Researcher: What surface does this nanobody cover on its target, a PRD domain-containing protein from Vibrio?

The target sequence: MVETMKERMKMLLKAGVISQCAHNIALMATEALEKEWVVDIQSDQVQMAMTHFARAIDRIQLGNEISEGLDSEIFAEIKEDECYPLIQAMNKKLCDFTKIETIPDAENSFFISNLYAMYLERT

The starting nanobody: EVQLVESGGGVVQPGGSLRLSCVASRISSGLIYSAWYRQTPGNQRDWLATIDYLGFALYADSVKGRFTVSRDNAKNTVYLQMNSLRPEDTALYYCRDGLRGYWGQGTLVTVSS

The predicted pose of the binder on its target:
């Protein structure tokens, strides 16, 4: 049985895997994706992407951001896709929810790749 | 072109173990996400586990504690270690590339006494 996004985020919060702040932001991001991209927010892909997003927010806020981002050749491929402006727009919206002034490039590259993967799945 | 090749399936007795492998041919080597699914005849594919580039994994409740997903980025390979197998685990097992949604051809696991 597929767990709901709310149940997944609650379990991660109770287990101490994510903070309350990250939990709330991930649910906001989920809602935006559901409304604007009409993705299946109950899918394992969206649940994993939002889990990654939440965990990354906590890493950034603790000063433990990753140092190595997405492979440059793969990232270039994403940037060359015609859908990239739509990916960028959603990325900006979700990152704005975090209230983090500057998202480290390495972390943001994985945010973008996760959004790209979700966008491809919907089509 | 990306190809995913699953291997490691076979026939095993209840309580036994198997380790499945998924090798990506090139670009989609699981750098973002790799996921395992299984399918029985007449049913949709069931999600089992997902692992991200950093090694963080999520599991379906039905396999939590029995299955472990892992990855070797140097080999472009993702593994599914299946322990304490039950007849209900009999299925065709697929890996999926999380970046572009590619599927492998599947590897059959049969658990029977």

Modeller: A mostly helical face, including the target's Met48, His52, Arg55 and Phe110. Structures and binding changes here are all computed, with no laboratory measurement. Numbering runs sequentially along each chain, not by an antibody scheme. Each variant alters the binder and is compared with the reference, the best design so far.

Researcher: In CDR3, Arg100 forms a salt bridge with target Glu77. Does p.Arg100Phe make the binder less sticky?

Modeller: No, it is predicted to be equally sticky, so Arg100 stays. Phenylalanine rests against Glu77, perhaps making up for the lost bridge.

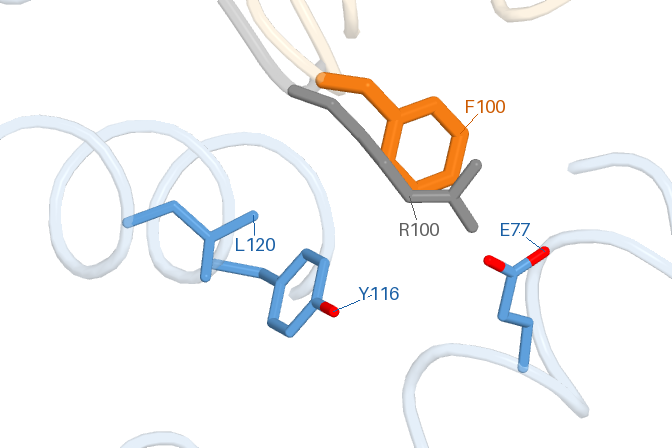
Binder p.Arg100Phe (old side chain gray, new orange) is shown with target Glu77, Tyr116 and Leu120 (blue). In every panel, a dashed line is a polar contact in that particular model; the text follows the consensus of the predictions, so the two can differ.

Researcher: Tyr53 in CDR2 lies against target Phe110. Does p.Tyr53Asn help, hurt or do neither?

Modeller: It helps predicted binding, giving a new reference. Asparagine still meets Phe110, and binder Tyr33 gains a hydrogen bond to target Gln45. The smaller side chain may let the binder settle better.

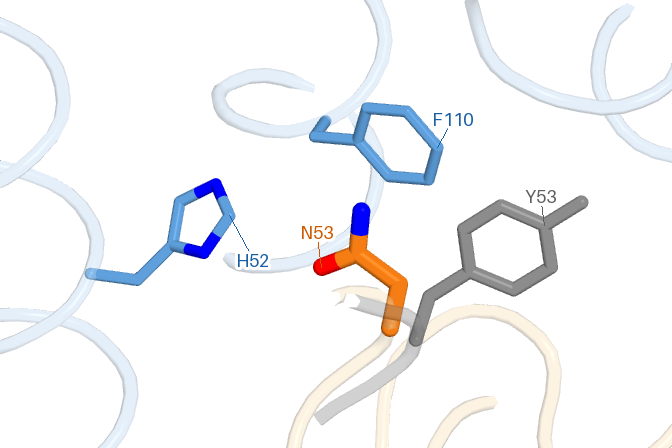
Binder p.Tyr53Asn is shown with target His52 and Phe110.

Researcher: Neighbouring Leu54 touches target Ile66. Would p.Leu54Asp make a poorer binder?

Modeller: No, the prediction is about as good as before, and the reference stands. Aspartate forms salt bridges with target Arg55 and Arg59, but losing the Ile66 contact and the Gln45 hydrogen bond may offset them.

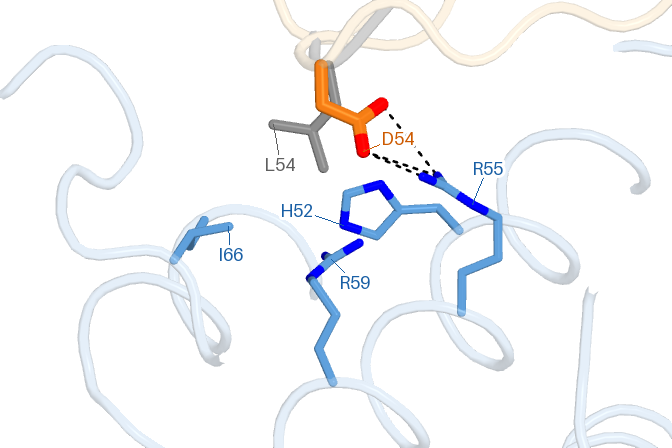
Binder p.Leu54Asp is shown with target His52, Arg55, Arg59 and Ile66.

Researcher: Leu54 meets Ile66, while Phe56, also in CDR2, covers target Val17, Thr51 and Arg55. What is expected from p.Leu54Trp with p.Phe56Met?

Modeller: Greatly diminished predicted binding, so both are dropped. Tryptophan meets target His52 and Phe110, methionine meets Met48 and Thr51, and hydrogen bonds to target Asp44 and His52 disappear, though another to Asp44 forms. Either added bulk or the missing phenyl ring could be responsible.

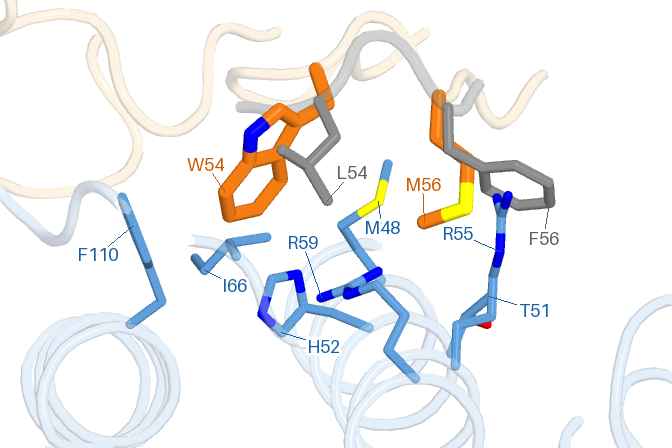
Binder p.Leu54Trp and p.Phe56Met are shown with target Met48, Thr51, His52 and Phe110.

Researcher: Ser34 in CDR1 has no lasting target contact. Should p.Ser34Ala go forward together with p.Leu54Asp, replacing the leucine on Ile66?

Modeller: Yes, the pair boosts predicted binding and becomes the reference. Asp54 again pairs with target Arg55 and Arg59. Since it was neutral alone, Ala34 seems to matter, although it makes no steady contact that would explain why.

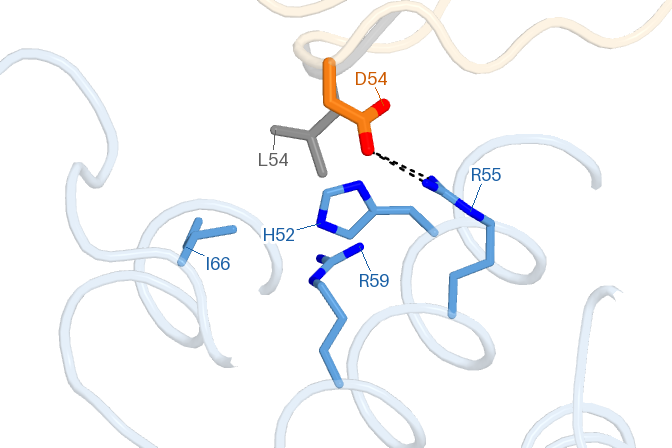
Binder p.Leu54Asp is shown with target His52, Arg55, Arg59 and Ile66.

Researcher: How well does it bind after p.Asp54Leu, reverting the residue that pairs with those arginines?

Modeller: About as well as before, by prediction, so Asp54 stays. Leucine returns to target Ile66. Either chemistry apparently serves here, which again points to Ala34 for the earlier gain.

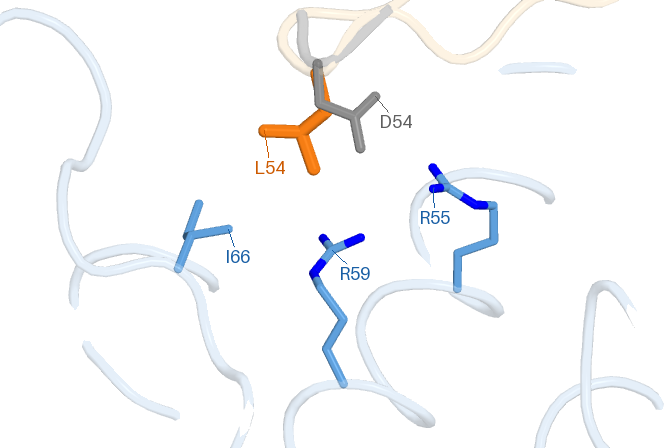
Binder p.Asp54Leu is shown with target Arg55, Arg59 and Ile66.

Researcher: Arg100 now bridges to target Glu77 and hydrogen-bonds to target Tyr116. Is the binder less sticky with p.Arg100Phe on this reference?

Modeller: Yes, it is predicted to be less sticky, and arginine remains. Phenylalanine leans on Tyr116 but makes neither polar bond. Arginine now has more to lose, which may explain why the same substitution was neutral earlier.

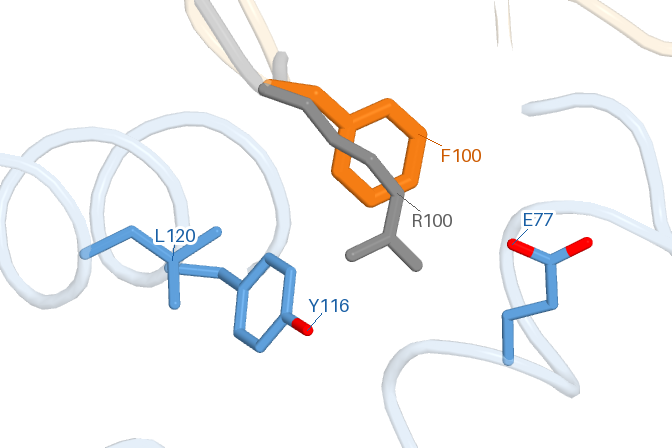
Binder p.Arg100Phe is shown with target Glu77, Tyr116 and Leu120.

Researcher: Asn53 sits against target Phe110. How would you rate p.Asn53Asp?

Modeller: It hurts predicted binding badly and is discarded. No reliable bound arrangement emerges, so there are no contacts to interpret. A negative charge beside an aromatic ring, between the binder's Asp52 and Asp54, is plausibly costly.

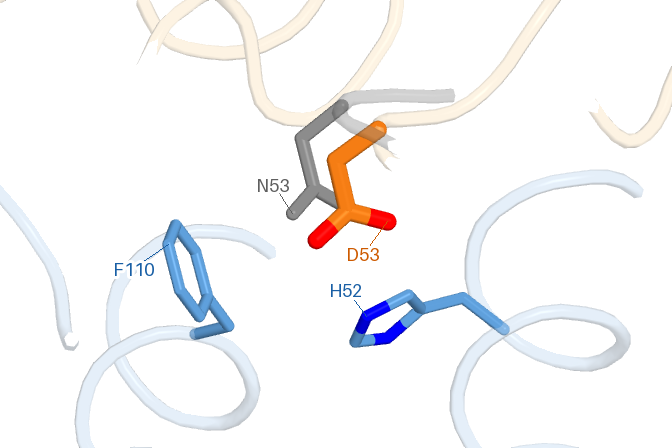
Binder p.Asn53Asp is shown with target His52 and Phe110.

Researcher: Tyr33 in CDR1 touches target Met48, and Leu58 in CDR2 touches target Arg8 and Met48. Would p.Tyr33Leu plus p.Leu58Phe make a poorer binder?

Modeller: Yes, a far poorer one in the prediction, so neither is kept. Leu33 still meets Met48, but Phe58 moves to target Leu12 and Thr51, and the binder shifts, losing CDR3 contacts with target Tyr116. The ring may be too large, though the two effects cannot be separated.

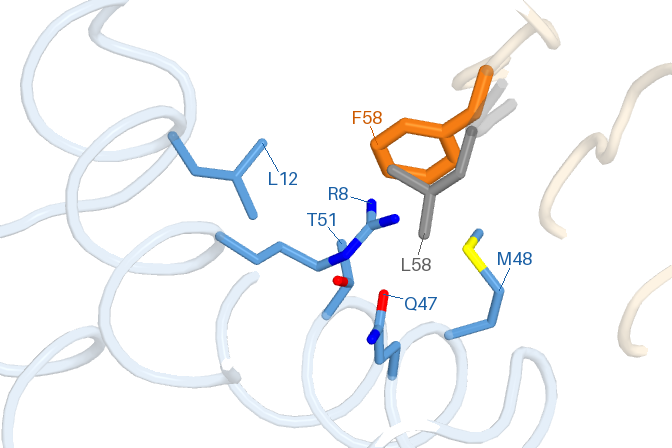
Binder p.Leu58Phe is shown with target Arg8, Leu12, Met48 and Thr51.

Researcher: Staying with Tyr33 on target Met48, what effect should p.Tyr33Pro have?

Modeller: It is expected to enhance binding, and becomes the reference. Proline keeps the Met48 contact, while binder Asp52 loses its salt bridge to target Arg55. The contacts don't explain the gain, but proline's restricted backbone might steady CDR1.

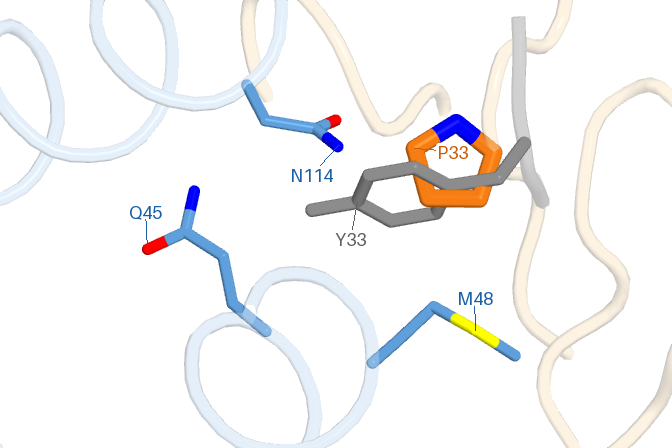
Binder p.Tyr33Pro is shown with target Gln45, Met48 and Asn114.

Researcher: Leu58 rests on target Arg8 and Met48. Should p.Leu58Ile go into affinity maturation?

Modeller: It is optional: predicted binding seems unaffected, and leucine stays. Isoleucine keeps both contacts and adds target Gln47. A hydrophobic side chain of the same size apparently fits equally well.

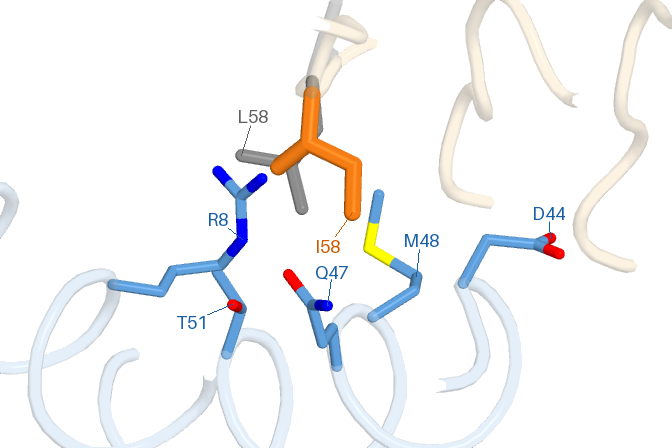
Binder p.Leu58Ile is shown with target Arg8, Gln47 and Met48.

Researcher: And how well does it bind with p.Leu58Asn at that same spot?

Modeller: Far less well, the prediction says, so leucine stays. Asparagine only grazes target Arg8, Asp44 and Met48. Binder Pro33 loses Met48, and framework Tyr37 loses its hydrogen bond to Asp44. A polar amide probably cannot replace leucine's hydrophobic packing.

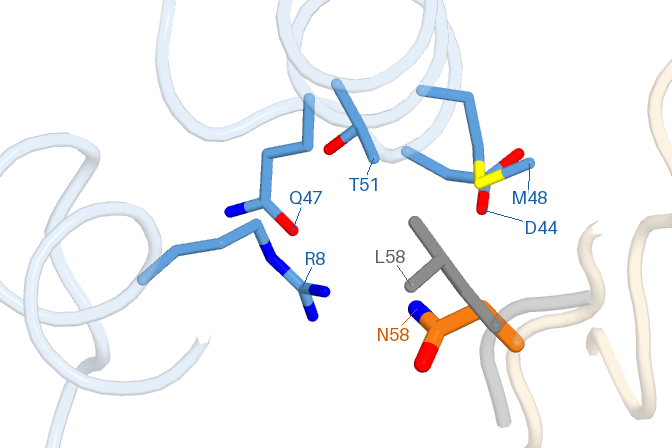
Binder p.Leu58Asn is shown with target Arg8, Asp44 and Met48.

Researcher: Ser29 in CDR1 just brushes target Ile74. Does p.Ser29Glu, with p.Leu58Phe at the Arg8 and Met48 site, reduce stickiness?

Modeller: Yes, sharply in the model, and both are dropped. Glu29 finds no steady partner, while Phe58 keeps leucine's contacts, leaving the loss unexplained. Phe58 is suspect after appearing in two poor variants, but neither isolates it, and Glu29 might be repelled by acidic target residues near Ile74.

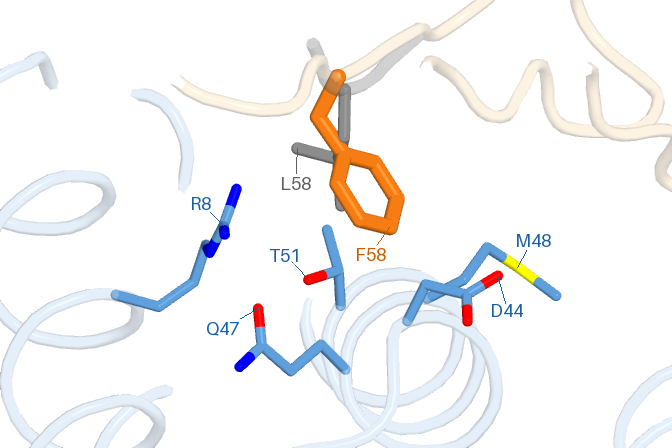
Binder p.Leu58Phe is shown with target Arg8, Gln47 and Met48.

Researcher: Asp52 in CDR2 touches target Met48 and hydrogen-bonds to target His52. Is p.Asp52Tyr helpful, harmful or neutral?

Modeller: Very harmful to predicted binding, so aspartate stays. Tyrosine contacts target Met48, Thr51 and His52 without that hydrogen bond. The binder shifts, and its Trp47, Asn53 and Phe56 each lose a contact, suggesting too little room for the ring.

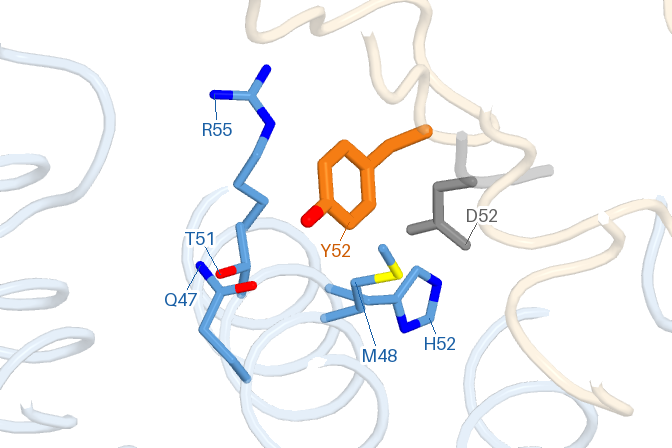
Binder p.Asp52Tyr is shown with target Met48, Thr51 and His52.

Researcher: Ser28 in CDR1 skims target Glu77. Would p.Ser28Asn give a poorer binder?

Modeller: No, it is modelled as about equally good, leaving the reference unchanged. Asparagine only skims target Asp71 and Ile74, so this position seems peripheral. Binder Arg26 gains a salt bridge to Glu77 without evident benefit.

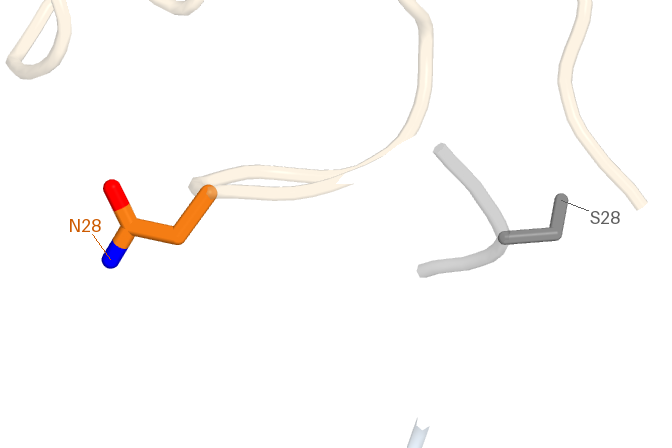
Binder p.Ser28Asn is shown with the old binder laid onto the new pose and no target residue close enough to draw.

Researcher: In the reference, that Arg26 has no stable target contact. What is expected from p.Arg26Lys?

Modeller: No appreciable effect on predicted binding, so arginine stays. Lysine also finds no lasting partner, and keeping the charge presumably changes little.

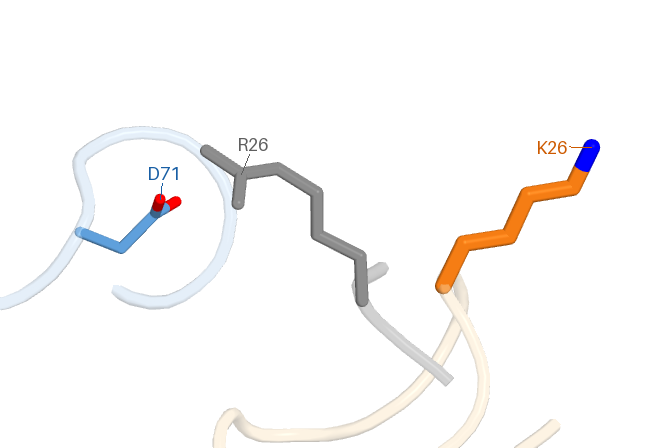
Binder p.Arg26Lys is shown with target Asp71.

Researcher: Ile27 in CDR1 lightly touches target Glu73 and Ile74, and Leu58 sits on Arg8 and Met48. Should p.Ile27Lys with p.Leu58Glu go forward?

Modeller: No, together they severely undermine predicted binding. Lys27 makes no steady contact. Glu58 forms a salt bridge with target Arg8 but leaves Met48, as do binder Pro33 and Asp52, and Tyr37 loses its bond to target Asp44. The resemblance to Asn58 suggests lost hydrophobic packing, though Lys27 may contribute.

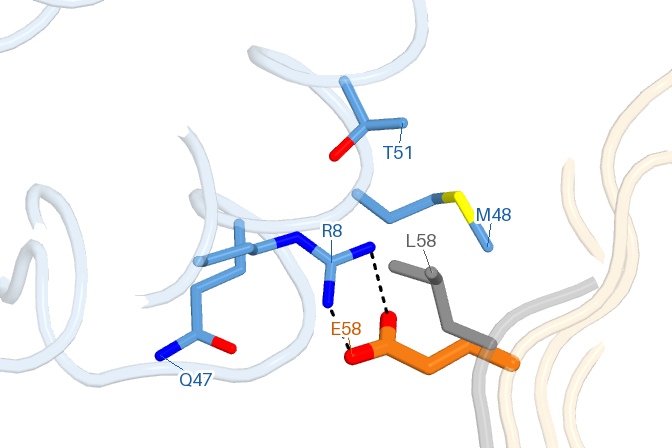
Binder p.Leu58Glu is shown with target Arg8, Gln47 and Met48.

Researcher: Which design comes out best overall?

Modeller: The one carrying p.Tyr33Pro, p.Ser34Ala, p.Tyr53Asn and p.Leu54Asp. It is predicted to bind far better than the start, with a confidently modelled interface.

Its sequence: EVQLVESGGGVVQPGGSLRLSCVASRISSGLIPAAWYRQTPGNQRDWLATIDNDGFALYADSVKGRFTVSRDNAKNTVYLQMNSLRPEDTALYYCRDGLRGYWGQGTLVTVSS

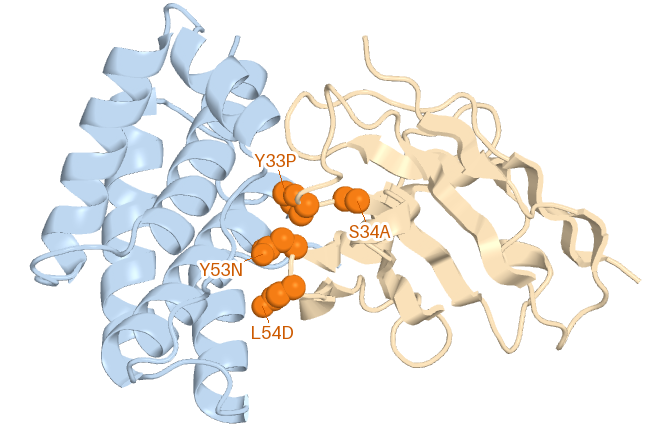
The final complex is shown with the target pale blue, the binder pale orange and the side chains that differ from the start as orange spheres.

Researcher: So what does this target want from a binder?

Modeller: The predictions favor close packing around target Met48, supplied by binder Pro33, Thr50, Asp52 and Leu58. Position 58 suits leucine or isoleucine, and 52 suits a compact hydrogen-bond partner for target His52. Beside target Phe110, they favor small, neutral asparagine at 53. Position 54 accepts either aspartate facing the target's arginines or leucine facing its Ile66. Alanine seems preferable at 34, and arginine at 100, where it can reach both Glu77 and Tyr116 on the target.

The modelled interface also uses binder Phe56 on target Val17, Thr51 and Arg55, framework Tyr37 and Trp47 on Asp44, Ile32 on Phe110, Arg96 on Glu121 and Leu99 on Tyr116, though none is varied alone.

The predictions argue against aspartate at 53, tyrosine at 52 and polar residues at 58, and less certainly against phenylalanine at 58 or tryptophan at 54 combined with methionine at 56. They give no reason to trade good packing for an extra salt bridge.